The target, a chitin-binding type-3 domain-containing protein from Lachnospiraceae: MSDSDIAVAAYTINLANVTAEPVFHPTGGTYSSEQSVVLSCATSGAVIRYTTDGSTPNSSSPIYSDPIKVASTTTIKAYATASGMNDSAVVSATYTINKDDIYPAWTPNIAYKAGDIVSYNGKNYKCIQAHTSLAGWEPSNVPALWQLQ

The starting design, a 71-residue minibinder: SIREKLAKAIYNFLVMLYVEFDEMIKKGMSKKERKEALKFVERIFKKVLKIYPDNKNLKILLEQFKELFNQ

The predicted pose of the binder on its target:
């Protein structure tokens, strides 16, 4: 048995003894609404630890047990551990939440129903009563028709 | 200013009145009733525009009322 065969075997054994990296569902990206982030690990019995402030997680970091609510721009970092195995690498996902894209922009000459929500100048407004919008009836100008959310 | 707040309150009241008349027209308001409603609205705007003669939004809204009743 050559020294190179021993090195290849040791390298192969070390790779097989590493906890799988956590996987984020959904993946990181830009979203128009709150996300519910689920972490999973392919290694049976693994414990996932994470942060939501962008710091590197460690053995004092919270253990993942329930989906993570992401209502504003957040970076999640996570790693996994399993008994008798090397820790996984730390993985990261950034969720950018752009609330201005949640609702359609207010437009004149649109028939709105009570309860419809529109975006106007970075704010959301709820229609108070059914009407067809006209020029000059922007939601900030007509609180009788539009309730600021 | 108090004057600006009052102008906005009047504008909002008149927009609500427009929405109410539009609903009445959809429910079968007669041509005679539309002519009477337009006269009522024009009397209101005559008083309001005497107070706010340079208010562009009120003038536009009056023309929108005229268009509404002339359908």
């Amino acid at each position: 048995m050559s020294d190179s065969d021993i090195a290849v075997a040791a390298y192969t054994i070390n790779l097989a003894n590493v906890t799988a990296e956590p996987v984020f569902h959904p993946t990181g990206g830009t979203y128009s609404s709150e996300q519910s982030v689920v972490l999973s690990c392919a290694t049976s019995g693994a414990v996932i630890r994470y942060t939501t402030d962008g710091s590197t997680p460690n053995s004092s970091s919270p253990i993942y047990s329930d989906p993570i609510k992401v209502a504003s721009t957040t970076t999640i970092k996570a790693y996994a551990t399993a008994s008798g195995m090397n820790d996984s690498a730390v993985v990261s996902a950034t969720y950018t939440i752009n609330k201005d894209d949640i609702y359609p922009a207010w437009t004149p000459n649109i028939a709105y129903k009570a309860g419809d929500i529109v975006s106007y100048n970075g704010k959301n407004y709820k229609c108070i009563q059914a009407h067809t919008s006209l020029a000059g009836w922007e939601p900030s100008n007509v609180p009788a028709l539009w309730q600021l959310q | 200013s108090i004057r600006e707040k009052l102008a906005k309150a009047i504008y909002n009241f008149l927009v609500m009145l427009y929405v109410e008349f539009d609903e009445m027209i959809k429910k079968g308001m007669s041509k005679k009733e539309r002519k009477e409603a337009l006269k009522f609205v024009e009397r209101i705007f005559k008083k309001v525009l005497k107070i706010y003669p340079d208010n562009k939004n009120l003038k536009i809204l009056l023309e929108q009322f005229k268009e509404l009743f002339n359908q």

The site was mostly loop, spanning target residues Q129 to L145. The binder's first helix laid Y11, N12, V15, M16, Y18 and V19 against it, and Q64 reached in from the third helix. Every structure and outcome here was predicted by computer, and none was measured in a lab. Each mutant was compared with the baseline, the best design up to that point.

The first mutant combined Y18M, L61N and Q64V, and predicted binding was far weaker. Binder Y18 had rested against target L134 and W137, L61 had grazed W137, and Q64 had touched L134 while hydrogen bonding to the A135 backbone. Valine cannot make that side-chain bond, but with three mutations and no reliable model of the complex, the cause stayed open.

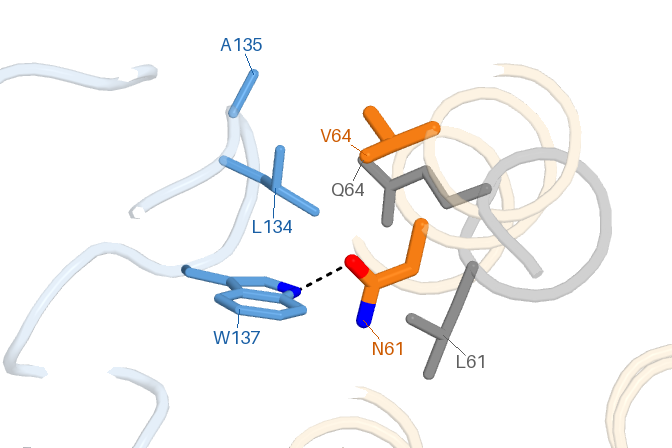
Binder mutations Q64V and L61N beside target L134, A135 and W137, with old side chains gray, new ones orange and target residues blue. Each close-up shows one of several predicted models, with close polar atoms joined by dashes; the text counts only contacts that most of the models share.

Y18H on its own was favored by the calculation and became the baseline. The histidine kept the tyrosine's contact with target W137 but let go of L134, while binder Q64 gained a hydrogen bond to W137. The smaller ring may have left the glutamine room to settle against the tryptophan.

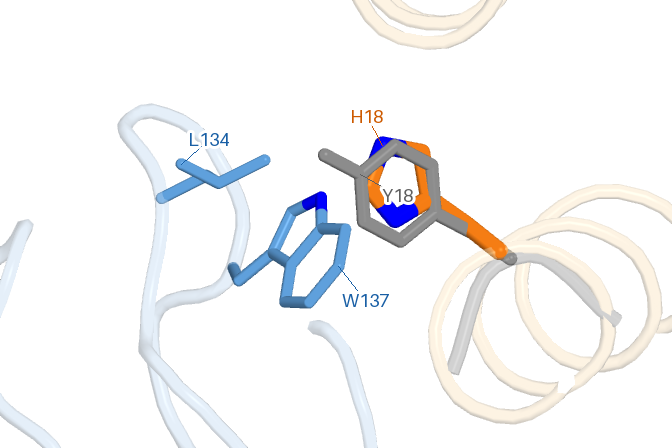
Y18H with target L134 and W137.

With N12M, predicted binding was weaker. The binder's asparagine had hydrogen bonded to the backbone of target N141 and A144 and nestled against V142, P143 and A144. Methionine kept only the packing with P143 and A144, and binder Q64 lost its bond to W137. Exposed loop backbone needs polar partners, which probably made a greasy side chain a poor fit.

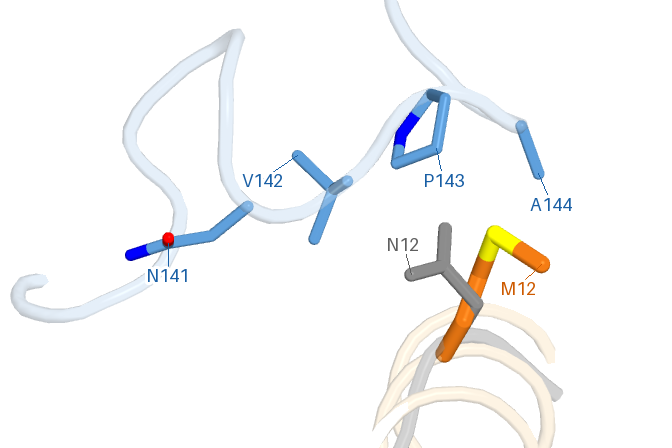
N12M with target N141, V142, P143 and A144.

Y11K, H18G and K26H together were far inferior by the score. They removed two binder rings, Y11, which bonded to the target's G136 backbone, and H18, which lay against W137. K26 had only skimmed target T132. Losing the rings seemed the likelier problem, though the mutant could not be placed with confidence.

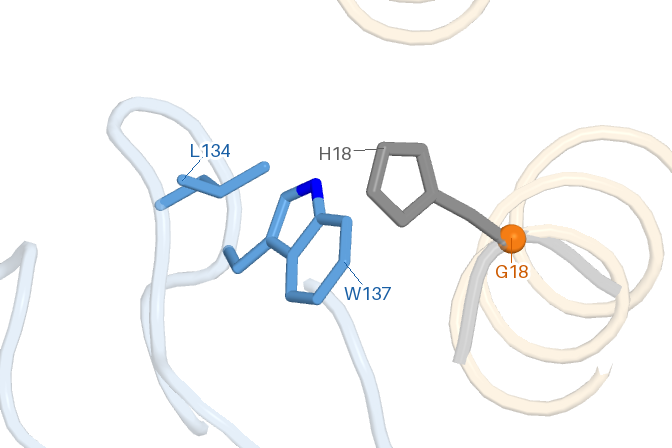
H18G laid onto the earlier design's pose, with target L134 and W137.

Q64T made predicted binding much weaker. The binder's glutamine had been doing three jobs on the target: touching L134, bonding to the A135 backbone and bonding to W137. Threonine managed only a faint touch on L134. Although polar, it was presumably too short to reach the bonding partners.

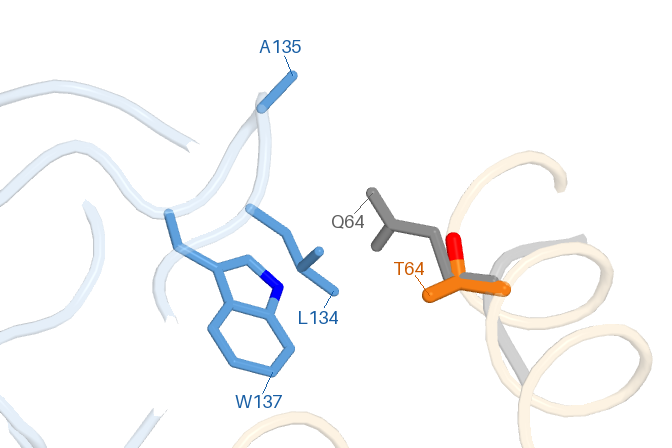
Q64T with target L134, A135 and W137.

The calculation strongly disfavored Q64M. Methionine is about as long as glutamine and did lie against target L134 and W137, but both hydrogen bonds disappeared, as did binder L61's contact with W137. Taken with the threonine result, this suggested that the position needed both reach and hydrogen bonding.

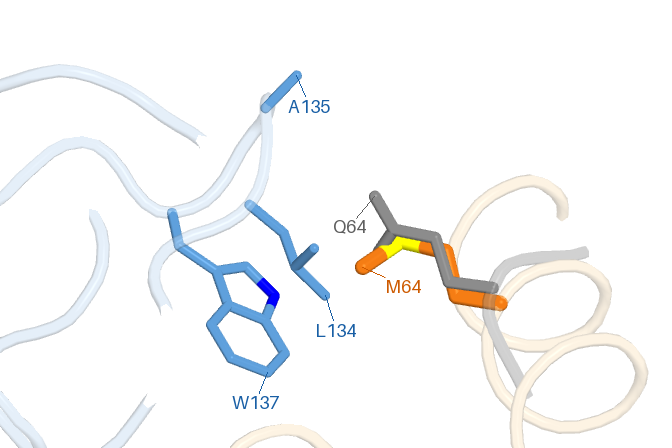
Q64M with target L134, A135 and W137.

A mutant carrying E20I, K26Q and Q64R was far inferior by the score. Binder R64 kept the L134 contact and the A135 bond but not the bond to W137. I20 gave up a hydrogen bond to target Q129, and Q26 drifted clear of T132. Binder Y11 also lost its G136 bond, and L61 its W137 contact. The losses were too scattered to pin on one mutation.

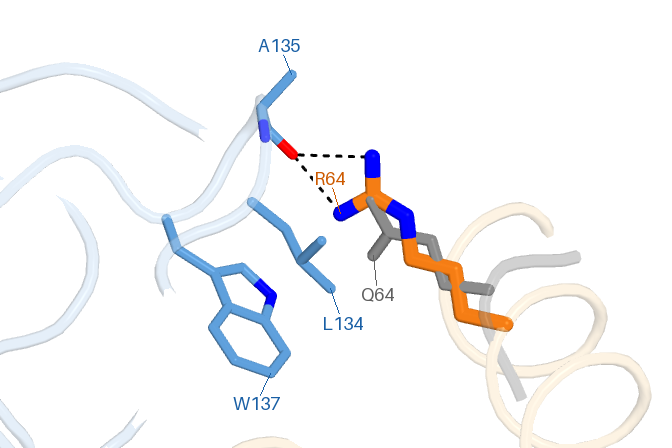
Q64R with target L134, A135 and W137.

Predicted binding became far weaker when V15Y was paired with M16W, and no dependable complex emerged. Binder V15 had fitted against target W137, V142 and L145, and M16 against A144 and L145. Two large rings probably overfilled this closely packed hydrophobic patch.

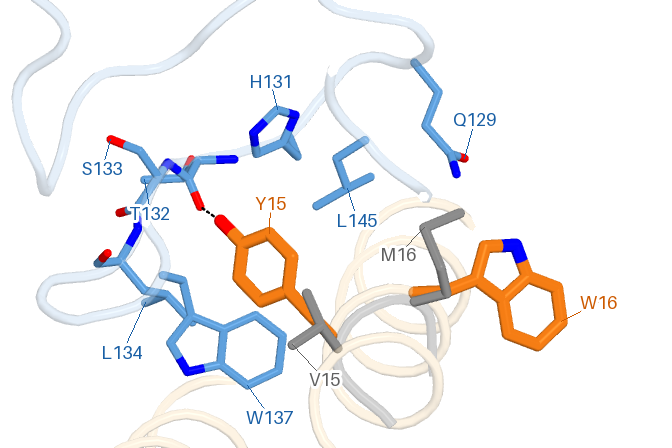
V15Y and M16W with target Q129, H131, T132, S133, L134, W137 and L145.

Y11H with Q64V was heavily disfavored by the calculation. The binder gave up the tyrosine that bonded to target G136 and the glutamine that bonded to A135 and W137, and its placement became uncertain. The single mutations at position 64 suggested that valine could have been enough to explain this, so little was learned about H11.

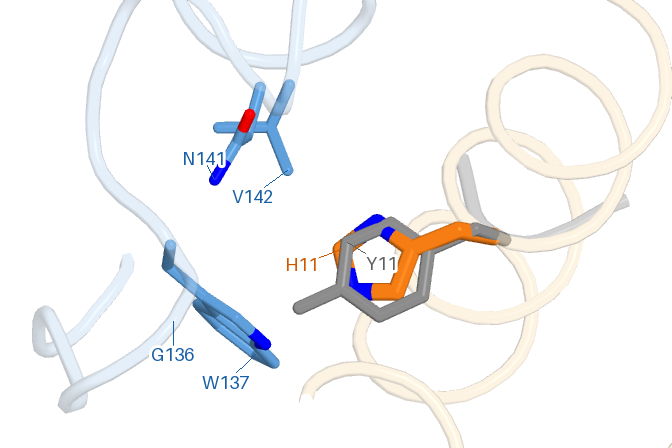
Y11H with target G136, W137, N141 and V142.

E20D left predicted binding about the same, and the baseline stood. The binder's glutamate had hydrogen bonded to target Q129, which the shorter aspartate hardly reached. That bond apparently contributed little, as often happens when water can take a partner's place.

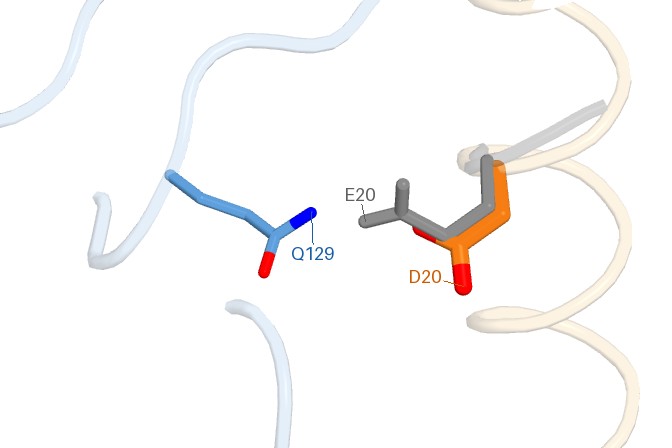
E20D with target Q129.

Y11F and N57L gave stronger predicted binding, and both were carried forward. Without its hydroxyl, the binder's ring lost the bond to target G136 and leaned on N141 instead. L57 covered G136, where the asparagine had made no lasting contact. Binder N12 lost its N141 bond and its A144 packing. New nonpolar contact seemed to outweigh the losses, though neither mutation was tested alone.

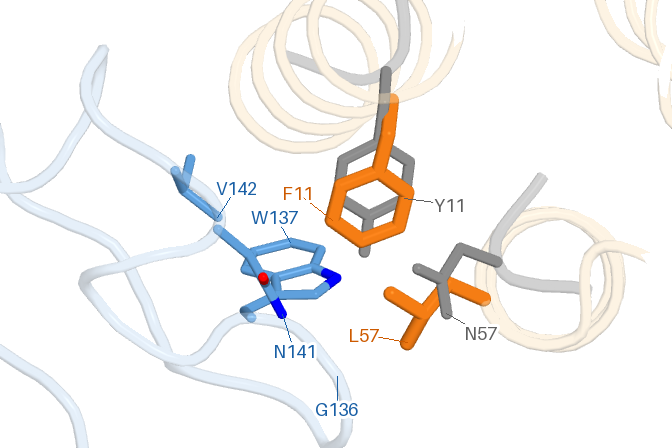
Y11F and N57L with target G136, W137, N141 and V142.

The combination of F11A, V15I and I60W was far inferior by the score. It removed the binder's ring beside target N141, enlarged the valine against W137 and V142, and put a bulky tryptophan where isoleucine had just brushed A135. A gap or crowding could have been responsible, but no trustworthy structure was available to tell them apart.

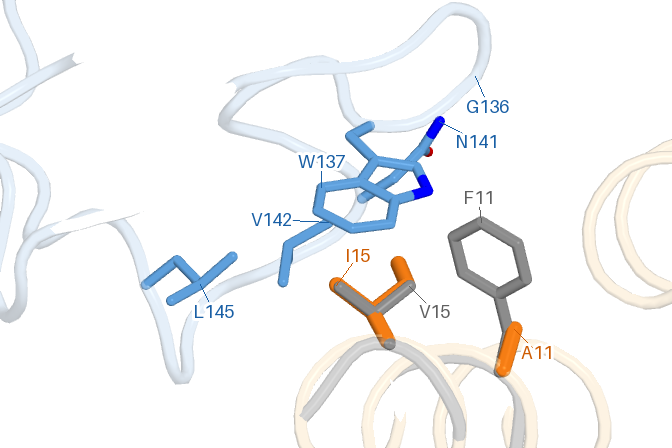
V15I and F11A laid onto the earlier design's pose, with target G136, W137, N141, V142 and L145.

N12K sharply weakened predicted binding. Binder N12 had touched target V142 and P143 and bonded to the A144 backbone, whereas lysine kept only P143. Binder F11 and L57 also came away from N141 and G136. Like methionine, lysine is long and flexible, and it seemed unable to tuck into this loop.

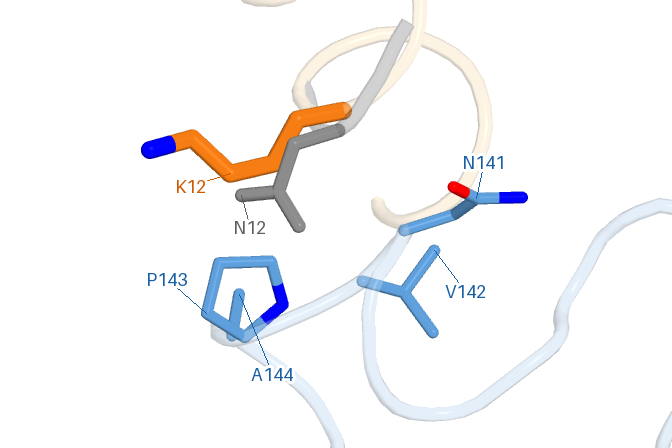
N12K with target N141, V142, P143 and A144.

The calculation favored K5E, N12D and I60L together, making this mutant the baseline. Binder D12, nearly the same shape as asparagine, kept the V142 and P143 contacts and the A144 backbone bond, and added packing against A144. L60 sat more fully on target A135 than isoleucine had. Position 5 stayed off the interface. Either closer fit may have helped, and so might the shift in charge.

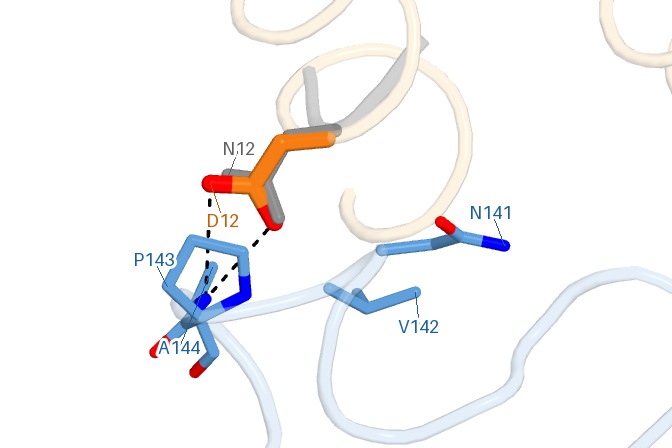
N12D with target N141, V142, P143 and A144.

K32R, L61I and F69L made no clear difference to the score and were not kept. Binder positions 32 and 69 had no regular contact with the target before or after. I61 only grazed target W137, where leucine had packed against it, so some loosening there appeared tolerable.

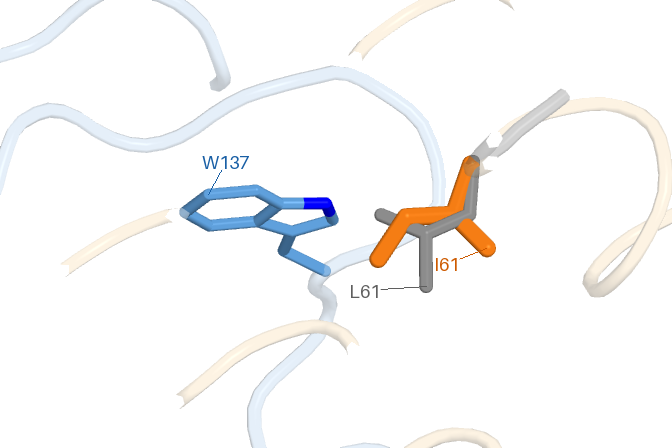
L61I with target W137.

For F11L, H18Q and Q64M, predicted binding was far weaker and the binder's position was unresolved. Binder F11 had covered target G136 and N141, H18 had lain against W137, and Q64 had bonded to A135 and W137. Since Q64M had already been very costly alone, the other two mutations could not be judged.

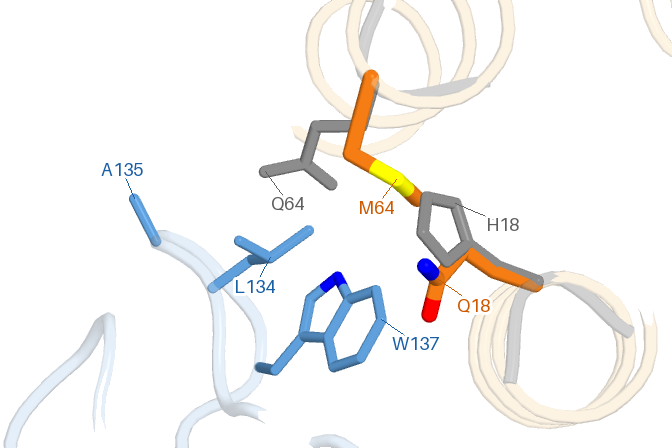
Q64M and H18Q laid onto the earlier design's pose, with target L134, A135 and W137.

E20R was neither favored nor disfavored by the calculation, so glutamate stayed. The binder's arginine hydrogen bonded to target Q129 as well, since a glutamine amide can both donate and accept. Even reversing the charge seemed to matter little here.

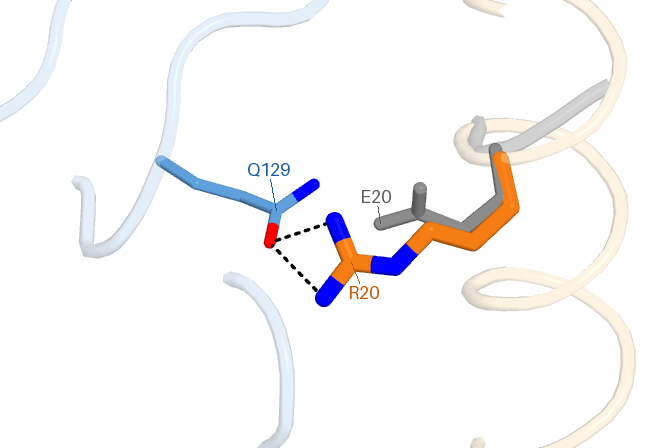
E20R with target Q129.

V19N was far inferior by the score and yielded no convincing complex. The binder's valine had packed among target H131, W137 and L145. Asparagine is similar in size, so the likely problem was burying a polar amide against a largely nonpolar surface, perhaps along with its poor fit in helices.

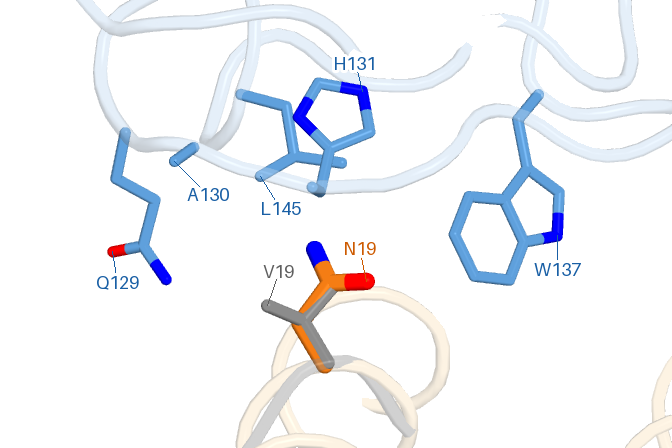
V19N laid onto the earlier design's pose, with target Q129, A130, H131, W137 and L145.

The best design overall carried K5E, Y11F, N12D, Y18H, N57L and I60L. Its predicted binding was far stronger than the starting design's, and its interface was modelled with confidence.

Its sequence: SIREELAKAIFDFLVMLHVEFDEMIKKGMSKKERKEALKFVERIFKKVLKIYPDNKLLKLLLEQFKELFNQ

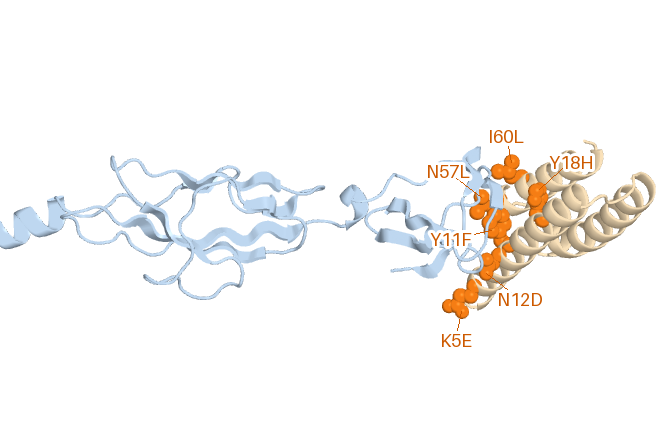
The whole final complex, with the target pale blue, the binder pale orange and side chains that differ from the start shown as orange spheres.

The predictions favored a binder that surrounded target W137 with modestly sized side chains. Binder V15 and V19 formed the hydrophobic center, with M16 covering target A144 and L145 and L61 offering support. Histidine was preferred to tyrosine at binder position 18. Along the edge, the favored set was F11, L57 and L60 against target A135, G136 and N141, although each arrived with other mutations.

Two polar binder positions were especially sensitive. Position 64 called for glutamine, able to bond to both the target's A135 backbone and W137. Position 12 did best with a short hydrogen-bonding side chain, aspartate or asparagine, at the A144 backbone. Position 20 accepted either charge. The predictions argued against long side chains at 12, short or nonpolar ones at 64, a polar amide at 19, and large rings at 15 and 16 together.